Nanobody variants against SecB

The target is preprotein translocase subunit SecB from Flavonifractor plautii.

Target sequence: MQSSAFQFKTPVMRKAVFQVNEGFQNEDGGIEMPASISTRRCVDDDASTAYVEIEVLVGEKTKKYPFYAAVSYGADFRWKPGTFDGERLERLLSQNAPALLLGYVRVAIATLTNFSPYPSYNLPFVDLTKEMQQNS

Starting nanobody, numbered sequentially along the chain: QVKLQESGGGLVQPGESLTLSCAVSVRLSTIDVVGWYRQAPGKQREMVASISSGGITNYLDSVKGRFTVSRDNTKNTVKLQMNSLKPEDTAIYYCNAQTMRRGIYNFYWGQGTQVTVSS

All structures and effects described here are computed, and none is measured by experiment.

Variant 1. The binder takes methionine in place of Asp32 in CDR1, with valine in place of Gly103 and tryptophan in place of Ile104 in CDR3. Asp32 rests against target Pro119, Gly103 forms a backbone hydrogen bond with target Met33, and Ile104 meets target Gly30 and Glu32. It would seem that these substitutions leave predicted affinity far lower. No reliable binding arrangement emerges, so the cause cannot be traced. The starting design remains the current lead.

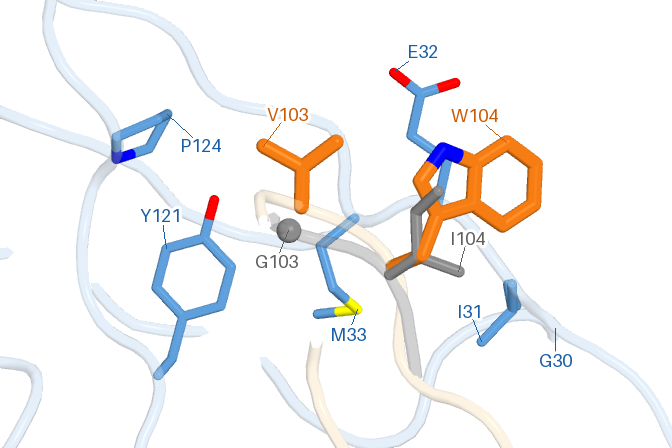
Valine in place of Gly103 and tryptophan in place of Ile104 near target Gly30 to Met33, with old side chains gray, new ones orange and target residues blue. In every panel, a dashed line is a polar contact in that particular model; only those that persist from model to model count as bonds in the text.

Variant 2. Histidine goes in place of Asn58 in CDR2, where asparagine hydrogen-bonds to the backbone of target Phe115 and Ser116 and contacts Pro117. Looking at this substitution, the predicted binding verdict is favorable. Histidine keeps the bond to Phe115 and lies against Ser116 and Pro117, while binder Met100 loses target Pro119. The imidazole ring probably helps by combining a hydrogen-bond donor with a flat packing surface. This becomes the current lead.

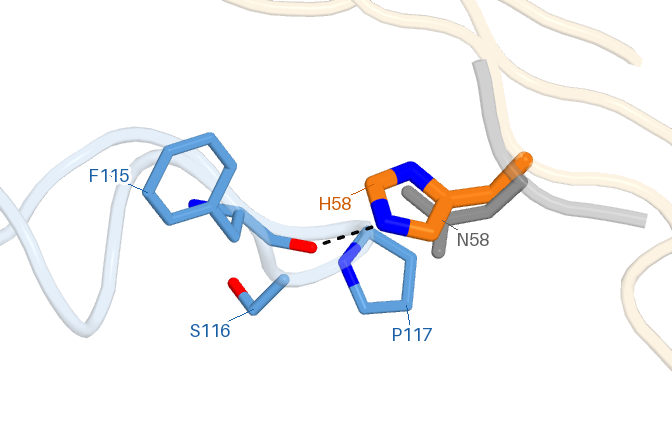
Histidine in place of Asn58, with target Phe115, Ser116 and Pro117.

Variant 3. The substitutions are tyrosine in place of Ser50 and valine in place of Ile56, both in CDR2, and glutamine in place of Gly103. On the target, Ser50 grazes Pro117, Ile56 contacts Asn114 and Phe115, and Gly103 bonds to Met33. Within the binder, these changes decrease predicted affinity. Tyr50 reaches target Ser116 and Pro117, and Gln103 adds Tyr121, Asn122 and Pro124, but Val56 has no lasting contact and binder His58 loses its hold. Tyrosine may displace the histidine, although no substitution is isolated. The current lead stands.

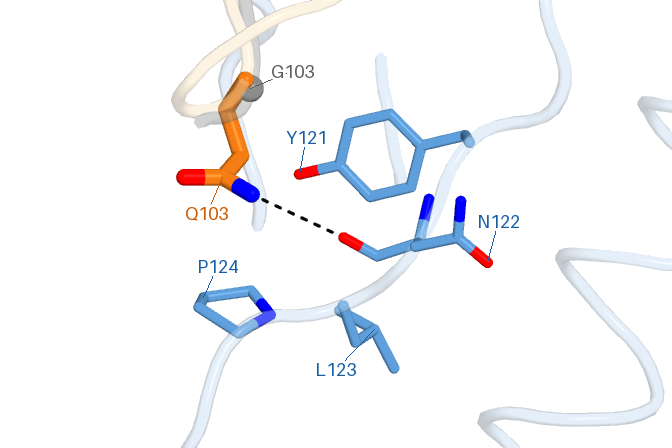
Glutamine in place of Gly103, with target Tyr121 to Pro124.

Variant 4. Methionine goes in place of Gln98, a CDR3 residue touching target Pro119. Owing to this substitution, the modelled complex strengthens. Met98 covers target Tyr118 as well as Pro119, and binder Phe107 and Trp109 gain backbone hydrogen bonds with target Gly29 and Asp28, respectively. A flexible, nonpolar side chain likely suits the tyrosine and proline rings better than an amide does. This is now the current lead.

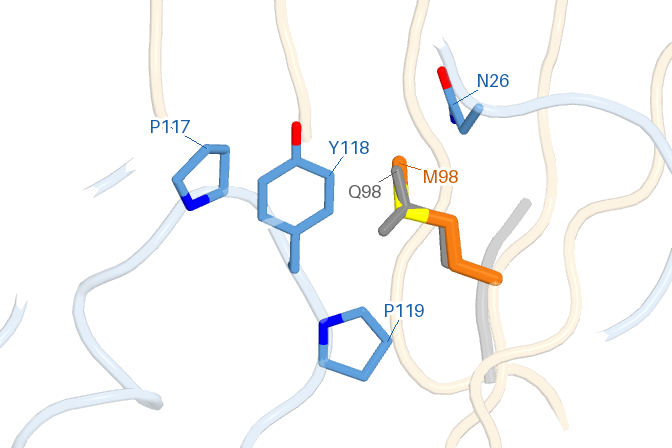
Methionine in place of Gln98, with target Asn26, Pro117, Tyr118 and Pro119.

Variant 5. The binder takes threonine in place of Ile56, asparagine in place of His58 and serine in place of Arg101 in CDR3. Ile56 now only brushes target Asn114, His58 holds target Phe115 to Pro117, and Arg101 has no regular partner. The predicted binding call for this set is a loss. Thr56 and Ser101 make no consistent contact, and Asn58 merely skims target Phe115 and Ser116, though binder Met100 regains target Pro119. Given variant 2, removing histidine is the likeliest cause. None of these is kept.

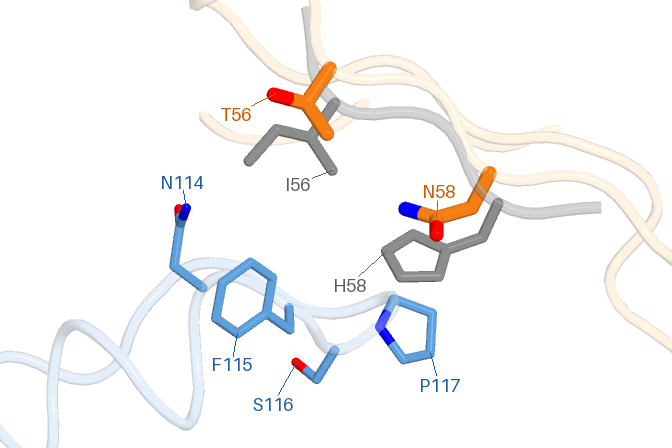
Asparagine in place of His58 and threonine in place of Ile56, with target Asn114 to Pro117.

Variant 6. Lysine goes in place of Ser52, a CDR2 residue without a stable target contact. It would seem that lysine leaves predicted affinity about where it was. It hydrogen-bonds to the backbone of target Asn114, Ser116 and Tyr118. The cost of desolvating and immobilizing a long, charged side chain may cancel that benefit. Ser52 stays.

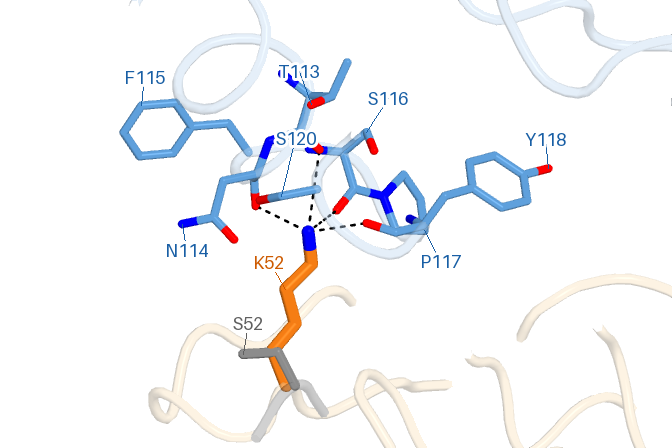
Lysine in place of Ser52, with target residues including Asn114, Ser116 and Tyr118.

Variant 7. Isoleucine goes in place of Asp32, which sits against target Pro119. Looking at this substitution, the computed binding verdict is neutral. Ile32 touches the same proline and nothing new, suggesting that hydrophobicity alone gains little here. The current lead keeps Asp32.

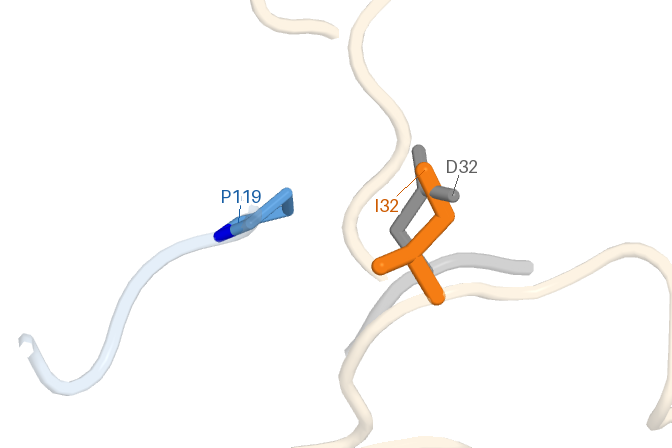
Isoleucine in place of Asp32, with target Pro119.

Variant 8. Serine goes in place of Ile56, which lightly touches target Asn114. Within the binder, this change does not appreciably alter predicted affinity. Ser56 makes no persistent contact, so the isoleucine probably contributes little. The current lead is unchanged.

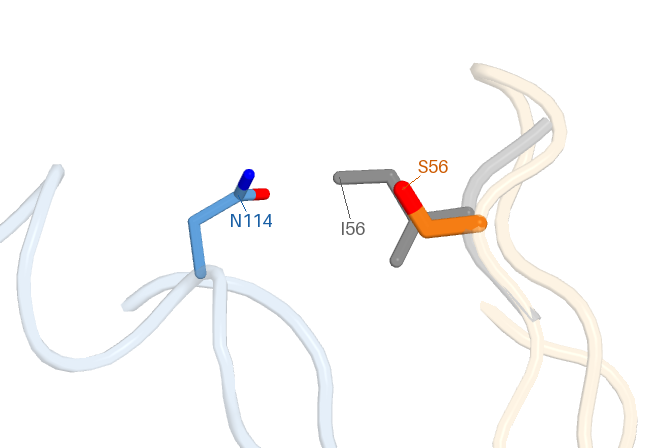
Serine in place of Ile56, with target Asn114.

Variant 9. Tyrosine goes in place of Gly103, whose backbone pairs with target Met33. Owing to this substitution, the modelled complex weakens. Tyr103 keeps that bond and adds packing against target Tyr121 and Pro124, so the contacts do not explain the loss. The loop may need glycine's small size or backbone freedom, which would also fit variants 1 and 3. Gly103 stays.

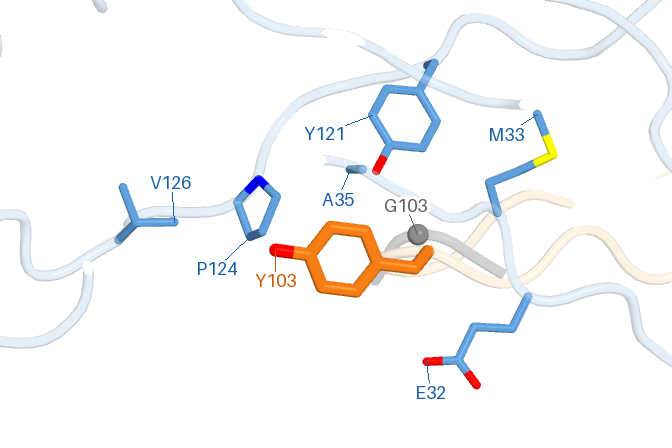
Tyrosine in place of Gly103, with target residues including Met33, Tyr121 and Pro124.

Variant 10. Phenylalanine goes in place of Val33, a CDR1 residue contacting target Pro119. The predicted binding call for this substitution is a large loss. Phe33 and binder Tyr105 both pick up target Tyr118, but binder His58 loses its hydrogen bond and packing along target Phe115 to Pro117. The bulky ring likely pushes this stretch of the target away from CDR2. Val33 is retained.

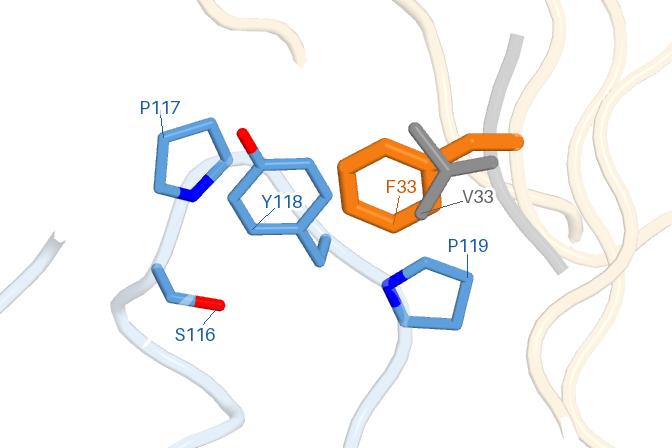
Phenylalanine in place of Val33, with target Ser116 to Pro119.

Variant 11. The binder takes proline in place of Asp32 and, in CDR3, proline in place of Arg102 and leucine in place of Asn106. On the target, Asp32 contacts Pro119, Arg102 grazes Pro124, and Asn106 brushes Gly29 and Gly30. It would seem that these substitutions leave predicted affinity higher. Pro32 and Leu106 keep their predecessors' contacts, while Pro102 settles against target Asn122 and Pro124. Binder Gly103 gains a backbone bond with target Asn122, and binder Tyr105 reaches target Tyr118. Binder Ile104 loses target Gly30, and binder Trp109 loses its bond to the target Asn26 backbone. Proline may stiffen CDR3 in a useful shape, but the credit belongs to the set, which becomes the current lead.

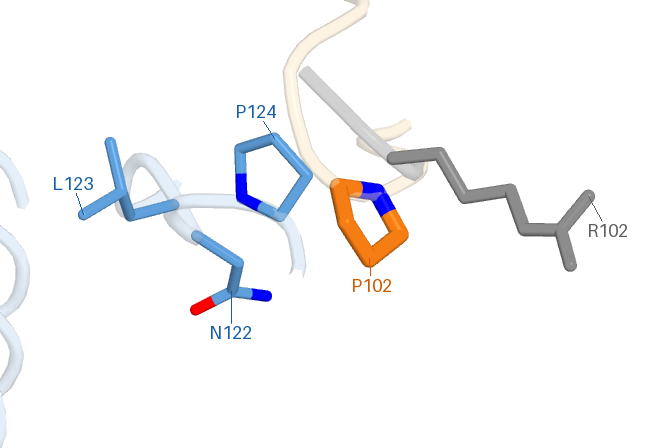
Proline in place of Arg102, with target Asn122, Leu123 and Pro124.

Variant 12. Leucine goes in place of His58, which bonds to the target Phe115 backbone and lies against Ser116 and Pro117. Looking at this substitution, the predicted binding verdict is unfavorable. Leu58 retains only Pro117, and binder Tyr37 loses a hydrogen bond to target Asn26. Leucine's side chain cannot donate a hydrogen bond, which plausibly accounts for part of the loss. His58 stays.

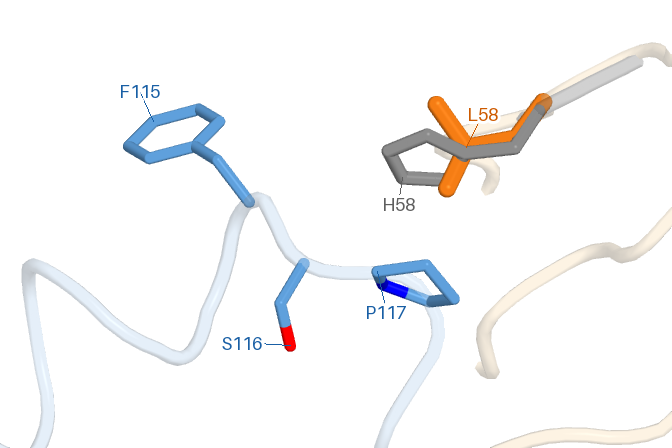
Leucine in place of His58, with target Phe115, Ser116 and Pro117.

Variant 13. Phenylalanine goes in place of Tyr108, a CDR3 residue in marginal contact with target Asp28. Within the binder, this change leaves predicted affinity essentially unaltered. Phe108 makes the same faint contact, so the hydroxyl appears dispensable. The current lead stands.

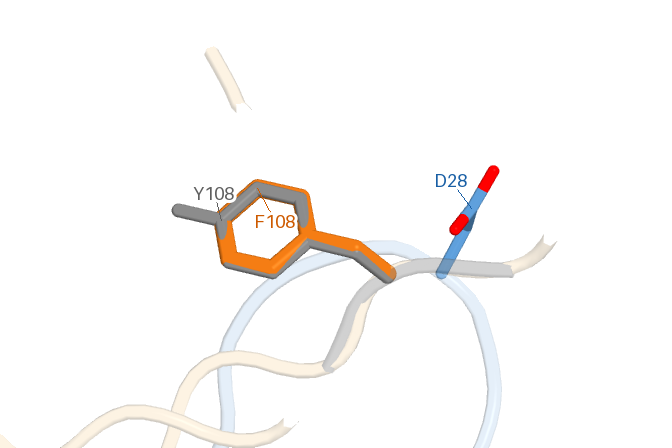
Phenylalanine in place of Tyr108, with target Asp28.

Variant 14. Lysine goes in place of His58, the partner of target Phe115, Ser116 and Pro117. Owing to this substitution, the modelled complex weakens. Lys58 preserves the Phe115 bond and Pro117 contact but loses Ser116. Elsewhere, binder Arg45 loses its bond to target Gln25, and binder Trp109 regains one to target Asn26. With the asparagine and leucine results, this suggests that the site favors a donor and a flat ring together. Histidine is kept.

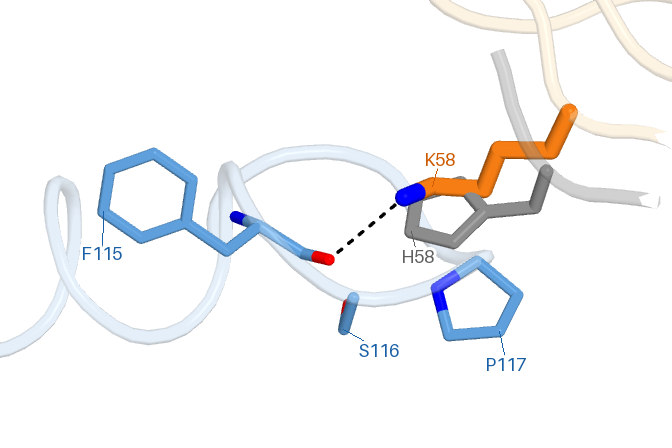
Lysine in place of His58, with target Phe115, Ser116 and Pro117.

Variant 15. The substitutions are aspartate in place of Pro32, glutamine in place of Met98 and glycine in place of Pro102. On the target, Pro32 contacts Pro119, Met98 covers Tyr118 and Pro119, and Pro102 meets Asn122 and Pro124. The computed binding call for this set is a loss. Asp32 and Gln98 touch only Pro119, and Gly102 just skims Pro124. Binder Gly103 loses its bond with target Asn122, and binder Tyr105 loses target Pro66 and Tyr118. Losing methionine probably matters, given variant 4, and a looser CDR3 may contribute. The current lead stands.

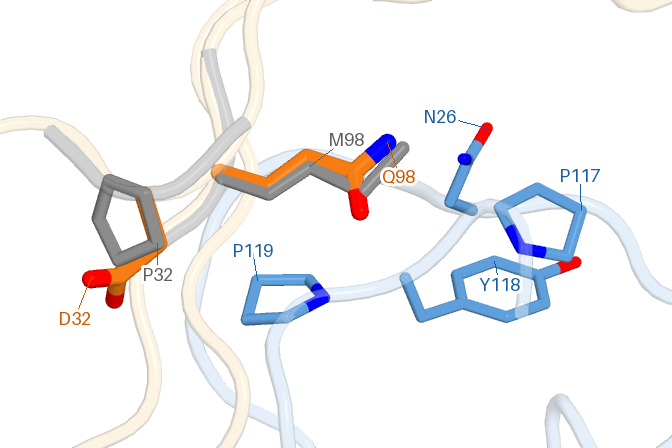
Glutamine in place of Met98 and aspartate in place of Pro32, with target Asn26 and Pro117 to Pro119.

Variant 16. Histidine goes in place of Tyr105 in CDR3. The tyrosine nestles among target Met33, Pro66, Phe67, Tyr118, Pro119 and Tyr121, and hydrogen-bonds to the backbone of Ile31 and Pro119. It would seem that histidine leaves predicted affinity much lower. Both bonds survive, but its packing shrinks to Phe67 and Pro119, although binder Met47 gains target Pro117 and binder Met100 gains target Pro119. The smaller, more polar ring likely underfills this hydrophobic pocket. Tyr105 stays.

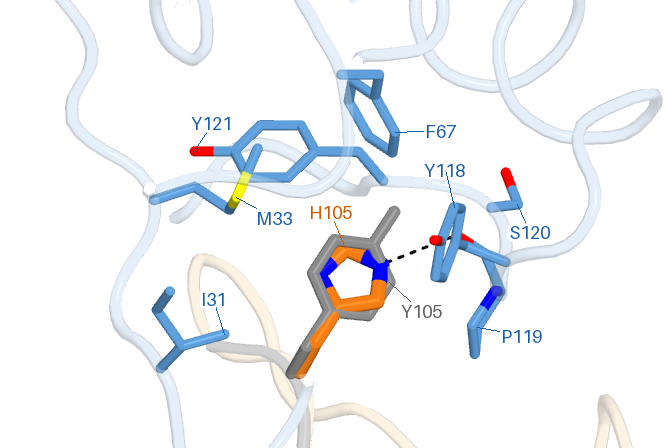
Histidine in place of Tyr105, with target residues including Ile31, Met33, Phe67, Tyr118, Pro119 and Tyr121.

Variant 17. Threonine goes in place of Ile104, which lies against target Glu32. Looking at this substitution, the predicted binding verdict is neutral. Thr104 keeps that contact, suggesting that either beta-branched residue serves beside the glutamate. Ile104 is retained.

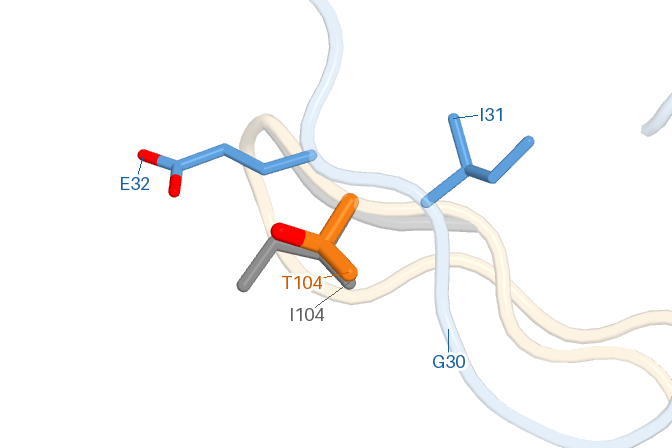
Threonine in place of Ile104, with target Gly30, Ile31 and Glu32.

The best design is variant 11, carrying Pro32, His58, Met98, Pro102 and Leu106. It is predicted to bind far better than the starting nanobody, with a confidently modelled interface.

Final sequence: QVKLQESGGGLVQPGESLTLSCAVSVRLSTIPVVGWYRQAPGKQREMVASISSGGITHYLDSVKGRFTVSRDNTKNTVKLQMNSLKPEDTAIYYCNAMTMRPGIYLFYWGQGTQVTVSS

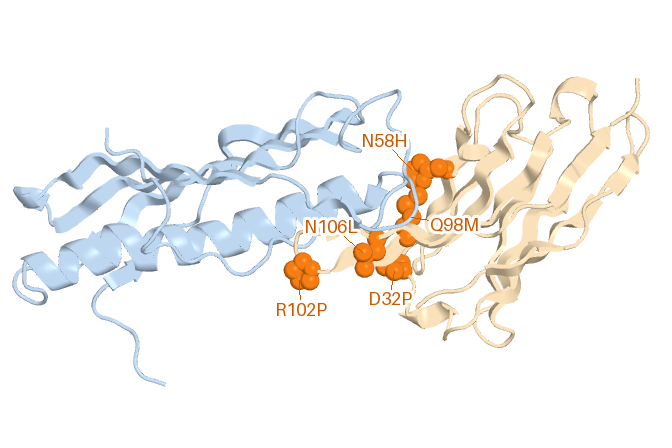
The final complex, with the target pale blue, the binder pale orange and side chains that differ from the start as orange spheres.

The predictions favor a binder that grips the target's Phe115 to Pro124 stretch while pairing with its backbone at Gly29, Ile31 and Met33. Binder Phe107 and framework residues Tyr37, Gln44, Arg45 and Trp109 add support around target Phe24 to Asp28. The preferred binder side chains are a large aromatic, tyrosine, in the pocket at 105, nonpolar methionine at 98 against target Tyr118 and Pro119, and histidine at 58, where it both packs and hydrogen-bonds. Pro32, Pro102 and Leu106 are favored as a group. Positions 52, 56, 104 and 108 tolerate the substitutions tested singly, without predicted gain. The predictions argue against shrinking the ring at 105, replacing His58, or adding bulk at Val33 or Gly103, even when the larger residue makes new contacts.